Designing a minibinder against PilW

The target is PilW from Rhodocyclales, a protein of type IV pilus biogenesis and stability.

Target sequence: MRPIGWSSAGQNTSNPASQGCERGGGVTRIITSVFLVGLLAACTTTTNLAGVPEQKPVSKAPPESRARVHTELAALYYQQASFKTALAEIDAALRVDAAYAPAYDMRGLVYMQLGERVLASDSFRKAIDLTPNDPDVRNNYGWFLCTTGQPQAGLAQLELAWKNPLYDTPGRALANASRCADEAGDRAQAKILRERAAAYGETWNEPRTPENLLRPDNNSPK

The site is mostly helical. The target presents Val69, Leu73, Leu76 and Tyr77 among charged residues such as Arg66, Arg68, Glu72, Glu89 and Arg95, with a loop bearing Ser59, Lys60 and Ala61 alongside.

The starting binder, of 63 residues: MEEAEEEARKELKEFLKNSSDDPSSLAKILFYFRDKYGPIDEDFVDKVIDEWDELLEEREKKK

Predicted complex (target, then binder):
């Protein structure tokens, strides 16, 4: 059974937004109706007779910058457990820049939460293909492997993350690895990894929620 | 009604004017507006990104 809400949303440019003439409740509906009609071409089948193509975002903003905005927006929806909306923003990022590795990493996280193990694995591997030495991707993929019954492969990926000298938060990969080893029954290694994570000042007993996966830097809200 | 739309556009322009060069700043603005004003199609998001990019270019010229 293949994922619901996949990239075919872009196959038909009759985006639901152009179809949505019906909105909200009573008073809000009346106000919104007047407000939105003044904003865009209306619910009438907006004629493409003018021959003016949709104003495509082509070379206005750099592809990476635009893809990053969409990917960051996806991360915010992911934090709200709005996974369908997060996937739609990821698709938008990849339409702009099909080689934007953080979008594939984010897609892996979303599919992981949806229980779509094949799609999550494919997404993380694509991110790795694009950026082989990215420690954030290695940390996320490593944790995915740990939680899907491949603890030794997961530990190997987490080690690639914490060994990278450019990684800002190696303590998070060590904490994930400690938990991975503990769940695999290797308490001695789990203890060693926990102590190493603690040297970076970490909260290694904290549950690994999606929020914690999305905050690889400091604890400060940003 | 017209005041509500004008306030939304004024609010958006003010957020963009005060935004940093970091794309995360823009993503937070878009997230706030989508939450406050309801569903926004992809065309609106891309238009706001384009306006933001033009603003950044203006800032660069003033350096």
């Amino acid at each position: 059974m293949r994922p619901i809400g996949w990239s075919s949303a872009g196959q038909n440019t009759s985006n639901p937004a152009s179809q949505g003439c019906e909105r909200g409740g009573g008073v809000t509906r009346i106000i919104t109706s007047v407000f939105l009609v003044g904003l865009l071409a209306a619910c009438t089948t907006t004629t493409n007779l003018a021959g003016v193509p949709e104003q495509k975002p082509v070379s206005k903003a750099p592809p990476e910058s635009r893809a990053r905005v969409h990917t960051e927006l996806a991360a915010l929806y992911y934090q709200q457990a709005s996974f369908k909306t997060a996937l739609a923003e990821i698709d938008a990022a990849l339409r702009v820049d099909a080689a934007y590795a953080p979008a594939y990493d984010m897609r892996g996280l979303v599919y992981m939460q949806l229980g779509e193990r094949v799609l999550a694995s494919d997404s993380f591997r694509k991110a790795i293909d694009l950026t082989p030495n990215d420690p954030d991707v290695r940390n996320n993929y490593g944790w995915f492997l740990c939680t899907t019954g491949q603890p030794q492969a997961g530990l190997a990926q987490l080690e690639l993350a914490w060994k990278n000298p450019l990684y800002d938060t190696p303590g998070r990969a060590l904490a994930n690895a400690s938990r991975c080893a503990d769940e695999a029954g290797d308490r001695a290694q789990a203890k060693i990894l926990r102590e190493r994570a603690a040297a970076y000042g970490e909260t290694w007993n904290e549950p690994r929620t999606p929020e914690n996966l999305l905050r690889p830097d400091n604890n400060s809200p940003k | 009604m017209e005041e509500a739309e004008e306030e939304a556009r004024k609010e958006l322009k003010e957020f963009l004017k005060n935004s940093s060069d970091d794309p995360s700043s823009l993503a937070k603005i878009l997230f706030y507006f989508r939450d406050k004003y309801g569903p926004i199609d992809e065309d609106f998001v891309d238009k706001v990104i384009d306006e933001w990019d033009e603003l950044l270019e203006e800032r660069e010229k003033k350096k």

It meets the site mainly through its second and third helices. Every structure and outcome here is a prediction, with no affinity measurement behind it. Each mutant of the binder is made from, and compared with, the best design so far, the incumbent.

What does L26W+F31M do? It is predicted to be very harmful. In the binder's second helix, Leu26 rests on target Val69, while Phe31 spans target Leu73, Leu76, Tyr77 and Gln80. The mutant cannot be placed with confidence, so crowding by tryptophan is only a guess.

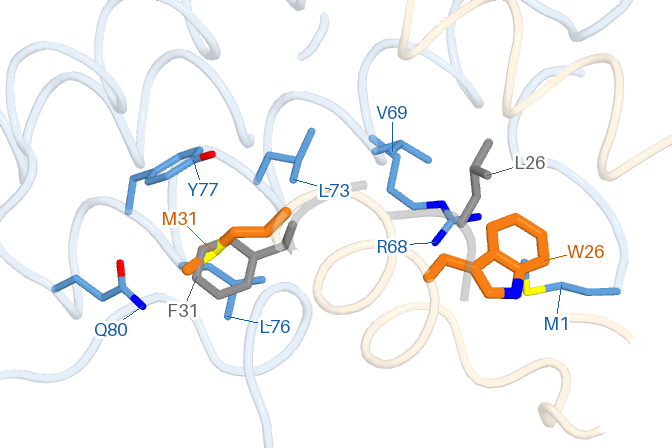
L26W and F31M with target Val69, Leu73, Leu76 and Tyr77, the old side chains gray, the new orange and the target's residues blue. Here and below, any dashes link polar atoms that lie close in one sampled model; the description keeps to bonds found in a majority of the models.

How does E5K+D53L fare? This is a predicted loss. Glu5, in the binder's first helix, touches target Phe35, whereas lysine finds no lasting partner. In the third helix, Leu53 keeps the aspartate's contact with target Ala61 but not Lys60. The binder moves, and its Asp50 loses a salt bridge to target Arg66, which may contribute.

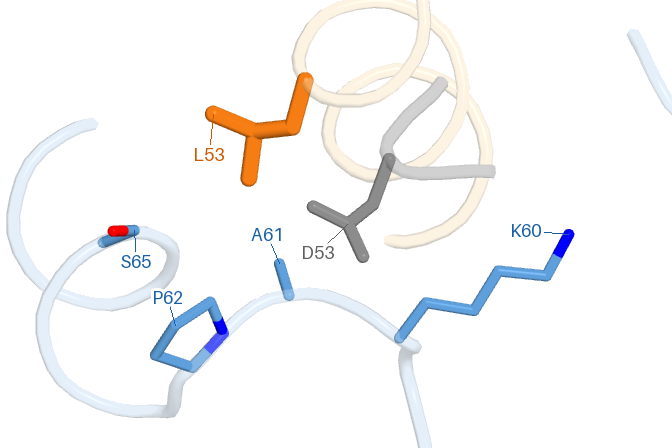
D53L with target Lys60, Ala61, Pro62 and Ser65.

What about A27H+D53E? A large loss is predicted, with no reliable binding arrangement. Binder Ala27 lies against target Glu72, where a histidine ring may not fit. Glutamate also lengthens the side chain beside target Lys60 and Ala61, so the blame cannot be assigned.

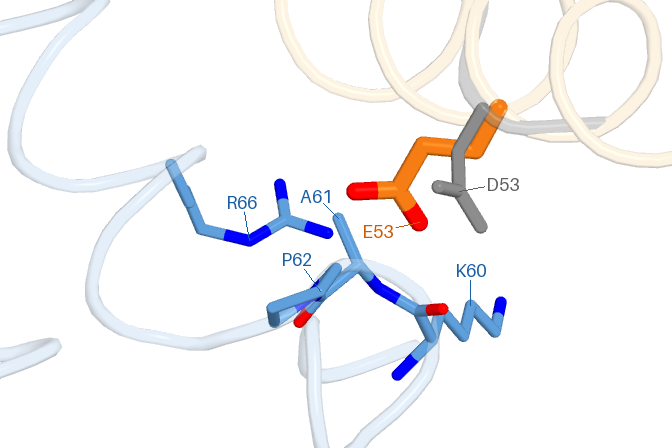
D53E, overlaid on the earlier pose, with target Lys60, Ala61 and Arg66.

What comes of P23E+F31K? The pair is predicted to be helpful and becomes the incumbent. Binder Pro23 only leans on target Arg68; glutamate forms a salt bridge with it, while the one from binder Asp22 disappears. Lys31 retains contact with target Leu73, Leu76 and Tyr77 and adds a hydrogen bond to Gln80. Lysine plausibly suits this spot because its hydrocarbon stem covers the greasy surface while its tip reaches a polar partner. The hydrogen bond to target Tyr77 also passes from binder Arg34 to Asp35.

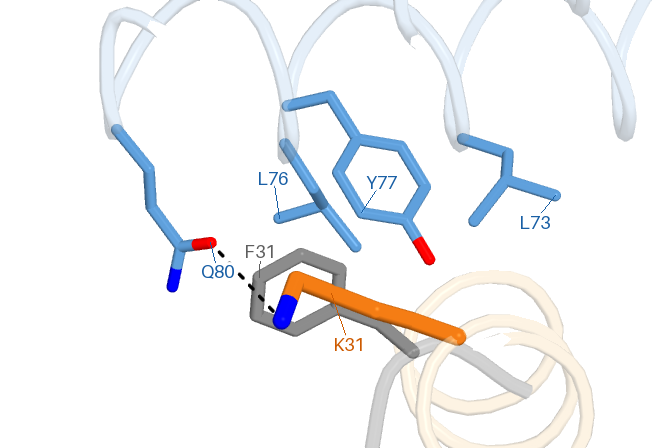
F31K with target Leu73, Leu76, Tyr77 and Gln80.

What happens with E23Y+S24R? We get a predicted gain, and both mutations are kept. Binder Tyr23 gives up the salt bridge but lies across target Ser65, Arg68 and Val69, hydrogen bonding to Ser65. A broad ring with a polar tip may serve this mixed surface better than a charge. Arg24, like the serine before it, merely grazes the target. As the binder resettles, its Asp50 gains a hydrogen bond to target Ser59.

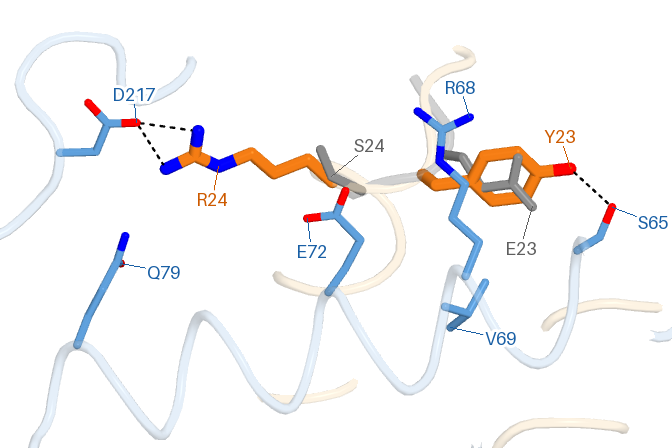
E23Y and S24R, the old binder overlaid on the new pose, with target Ser65, Arg68, Val69 and Glu72.

Where does I40L+D53L take us? It is predicted to be helpful, and this mutant takes over as incumbent. In a binder loop, Ile40 skims target Ile31, and leucine has no consistent contact. Leu53 settles against target Ala61, which the aspartate by now hardly reaches. That nonpolar pairing may help, but D53L also appeared in a losing mutant, so its value may depend on its surroundings or its companion mutation.

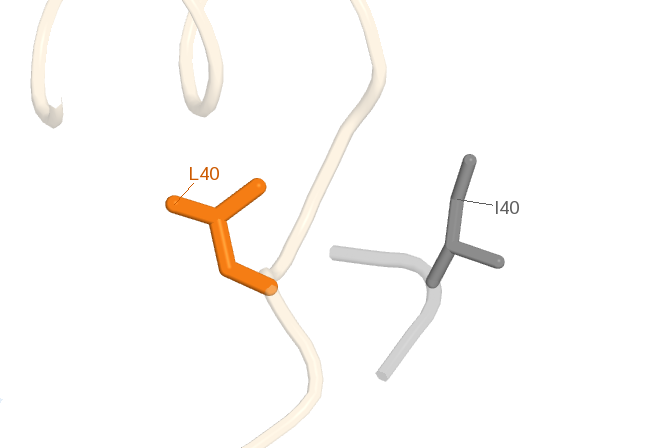
I40L, the old binder overlaid on the new pose, with no target residue near enough to draw.

How does Y23A+K31F compare? The predicted loss is large. Binder Ala23 keeps only target Arg68, giving up the tyrosine's Ser65 and Val69. Phe31 still covers target Leu76 and Tyr77 but cannot hydrogen bond to Gln80. The salt bridge from binder Arg34 to target Glu89 goes too, so polar contacts suffer at both ends of the helix.

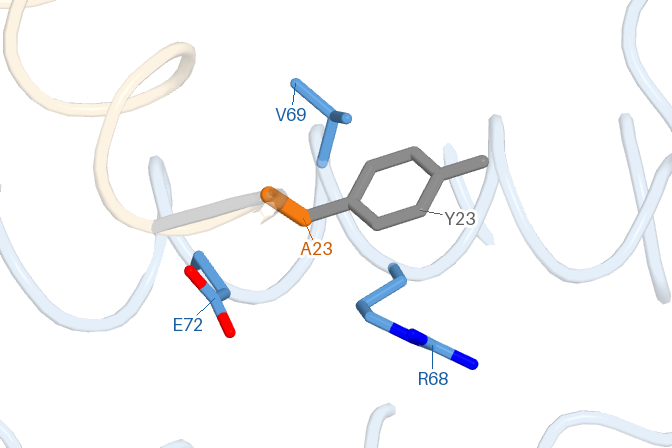
Y23A, the old binder overlaid on the new pose, with target Arg68, Val69 and Glu72.

And A27P+I49V? This mutant is predicted to be very harmful. Binder Ala27 now touches target Glu72 and Leu73, and proline keeps only Glu72. In the third helix, Ile49 meets target Arg66 and Val69, and the shorter valine keeps only Val69. Proline may also distort the second helix, which would fit binder Tyr23 losing target Ser65.

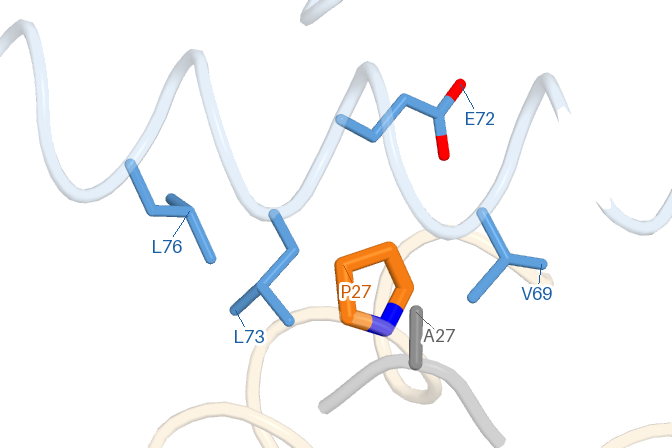
A27P with target Val69, Glu72, Leu73 and Leu76.

What follows from R24T+D35V? The result is a heavy predicted loss. In the incumbent, binder Arg24 reaches target Leu76 and Asn218 and hydrogen bonds to Gln79; threonine bonds to Glu72 instead. Val35 cannot replace the aspartate's hydrogen bond to target Tyr77, and binder Arg34 leaves that ring as well. Stripping these partners from the tyrosine is a plausible cause.

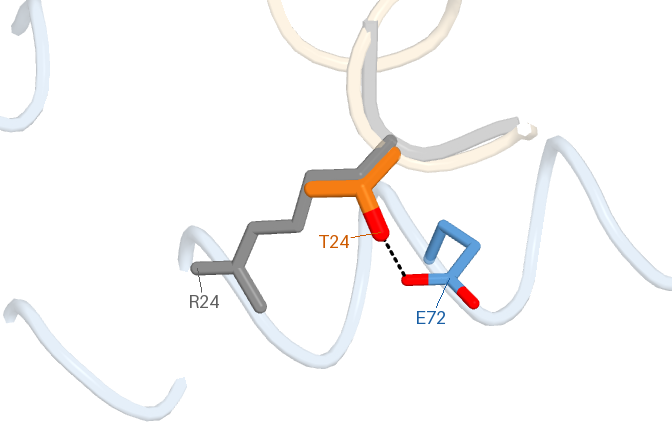
R24T, the old binder overlaid on the new pose, with target Glu72.

What is the effect of A27N+I49N? It is predicted to be severely harmful, and no trustworthy complex emerges. Both mutations put polar amides where the binder had nonpolar contact, with target Leu73 at position 27 and Val69 at 49. Burying amides without hydrogen bond partners is costly, which could explain the result.

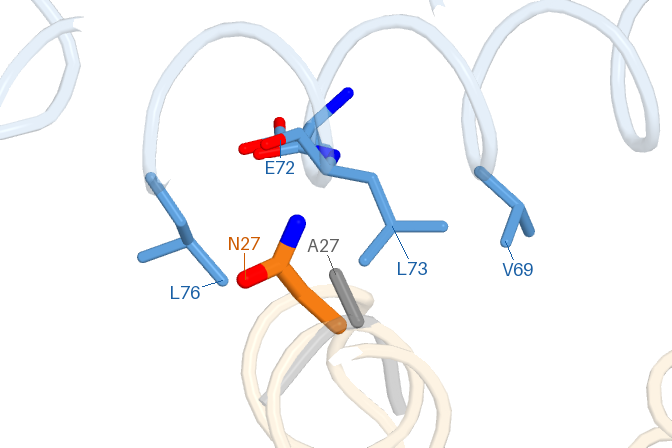
A27N, overlaid on the earlier pose, with target Val69, Glu72, Leu73 and Leu76.

How does Y23A+D46E turn out? It brings a large predicted loss. In the binder's third helix, Glu46 preserves the aspartate's salt bridge to target Arg66 and trades Ser59 for a hydrogen bond to His70. Ala23, however, loses all the tyrosine's partners and touches target Glu72, with the binder in a different orientation. Two large losses now share Y23A, suggesting that the ring helps position the binder.

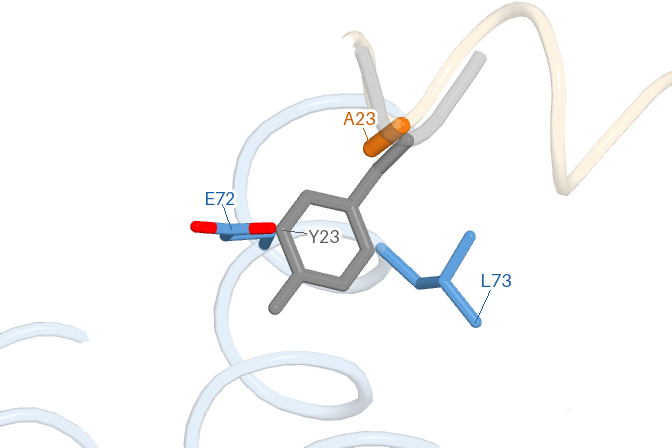
Y23A, the old binder overlaid on the new pose, with target Glu72 and Leu73.

What should we expect of R34P+D50E? The pair is predicted to be strongly harmful. Binder Arg34 lies along target Tyr77 and Thr85 and pairs with Glu89; proline does none of this and may strain the helix. Binder Asp50 hydrogen bonds to target Ser59 and the backbone of Lys60 and Ala61, whereas glutamate merely touches Lys60. The charge is unchanged, so this loop seems to need aspartate's shorter reach.

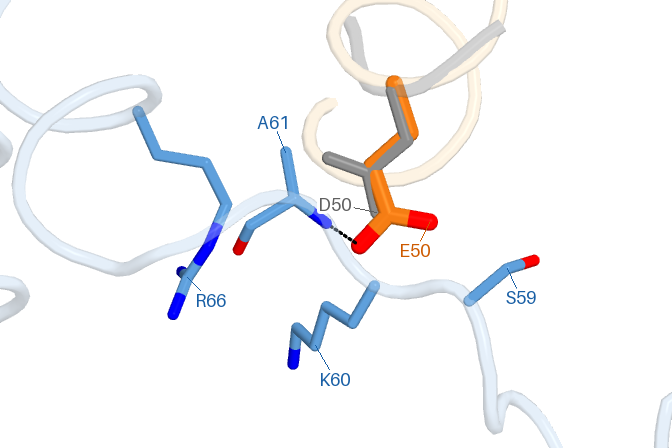
D50E, the old binder overlaid on the new pose, with target Ser59, Lys60, Ala61 and Arg66.

What does R24S+D43E change? It is predicted to be harmless, ranking about level, and the incumbent stays. Binder Ser24 gives up the arginine's contacts with target Leu76, Gln79 and Asn218, and Glu43 loses the aspartate's faint touch on target Lys56. Arg24 therefore looks dispensable, which points toward Tyr23 for the gain when they arrived together, and toward D35V for the loss with R24T.

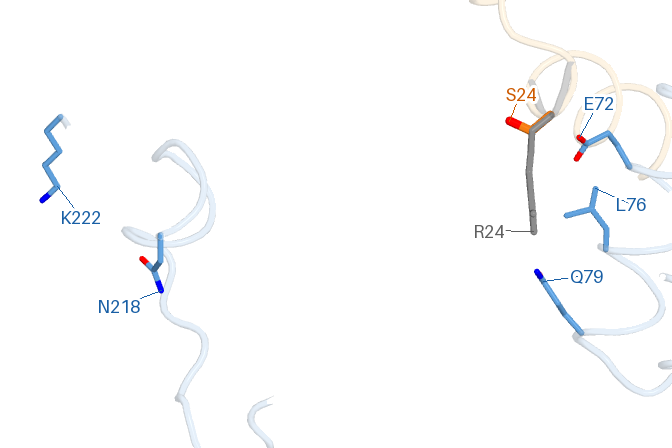
R24S with target Glu72, Leu76, Gln79 and Asn218.

What about K31F+D43E? Here we have a predicted loss. Binder Glu43 now rests against target Lys56. Phe31 keeps the nonpolar contacts but loses the hydrogen bond to target Gln80, and binder Asp35 lets go of target Tyr77. Since D43E did no evident harm alongside R24S, the phenylalanine is the likelier cause.

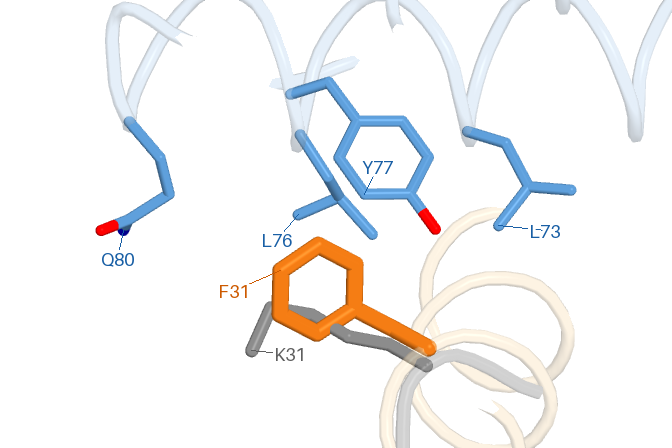
K31F, the old binder overlaid on the new pose, with target Leu73, Leu76, Tyr77 and Gln80.

How does R24Y+K31N do? The predicted loss is severe. Binder Tyr24 keeps target Leu76 and the hydrogen bond to Gln79, though not Asn218. Asn31 hydrogen bonds to target Tyr77 but abandons Leu76 and Gln80, and binder Tyr23 slips off target Ser65 and Arg68. Polarity without lysine's length appears insufficient at 31, though the bulky Tyr24 may share the blame.

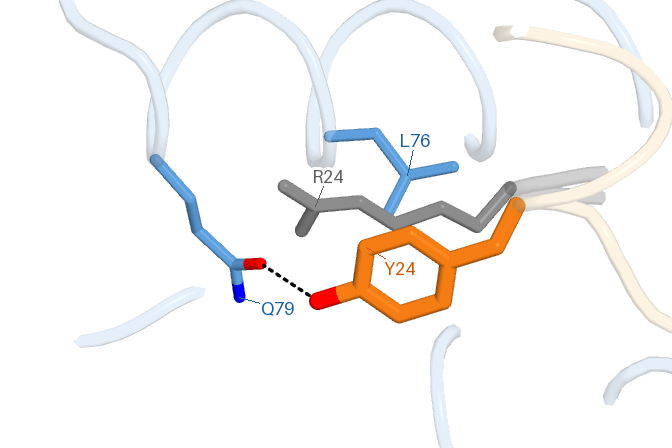
R24Y, the old binder overlaid on the new pose, with target Leu76 and Gln79.

The best design overall carries P23Y+S24R+F31K+I40L+D53L. It is a large predicted gain over the start, with a confidently modelled interface.

Its sequence: MEEAEEEARKELKEFLKNSSDDYRSLAKILKYFRDKYGPLDEDFVDKVIDEWLELLEEREKKK

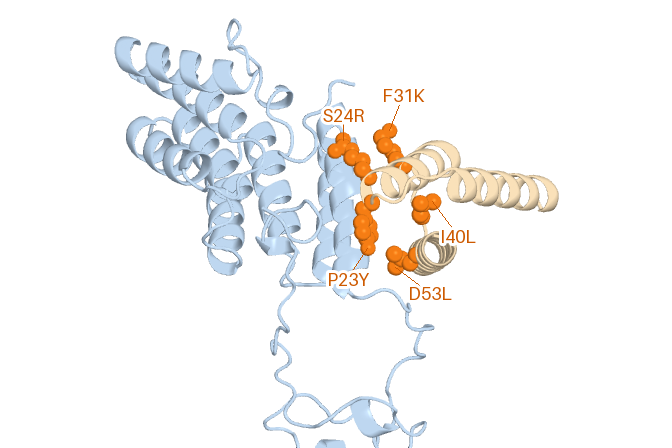
The whole final complex, target pale blue and binder pale orange, with the side chains that differ from the start as orange spheres.

What, then, does this target want? Mutations came in pairs, so individual roles are inferred. On the binder's second helix, the predictions favor tyrosine at 23 over target Ser65, Arg68 and Val69, small alanine at 27, and leucines at 26 and 30 against target Val69 and Leu73. They favor lysine at 31, crossing target Leu76 to reach Gln80, with binder Arg34 and Asp35 holding target Tyr77 and Arg34 also pairing with target Glu89.

On the third helix, the favored design has acids at 42 and 46 facing target Arg95 and Arg66, nonpolar isoleucine at 49, short aspartate at 50 for the target's loop and, less certainly, leucine at 53. Binder positions 24 and 43 look more forgiving. The predictions argue against prolines within the second helix, added bulk at 26 or 27, shrinking 23 or 49, and replacing the hydrogen bonding side chains at 31 and 35 with purely greasy ones.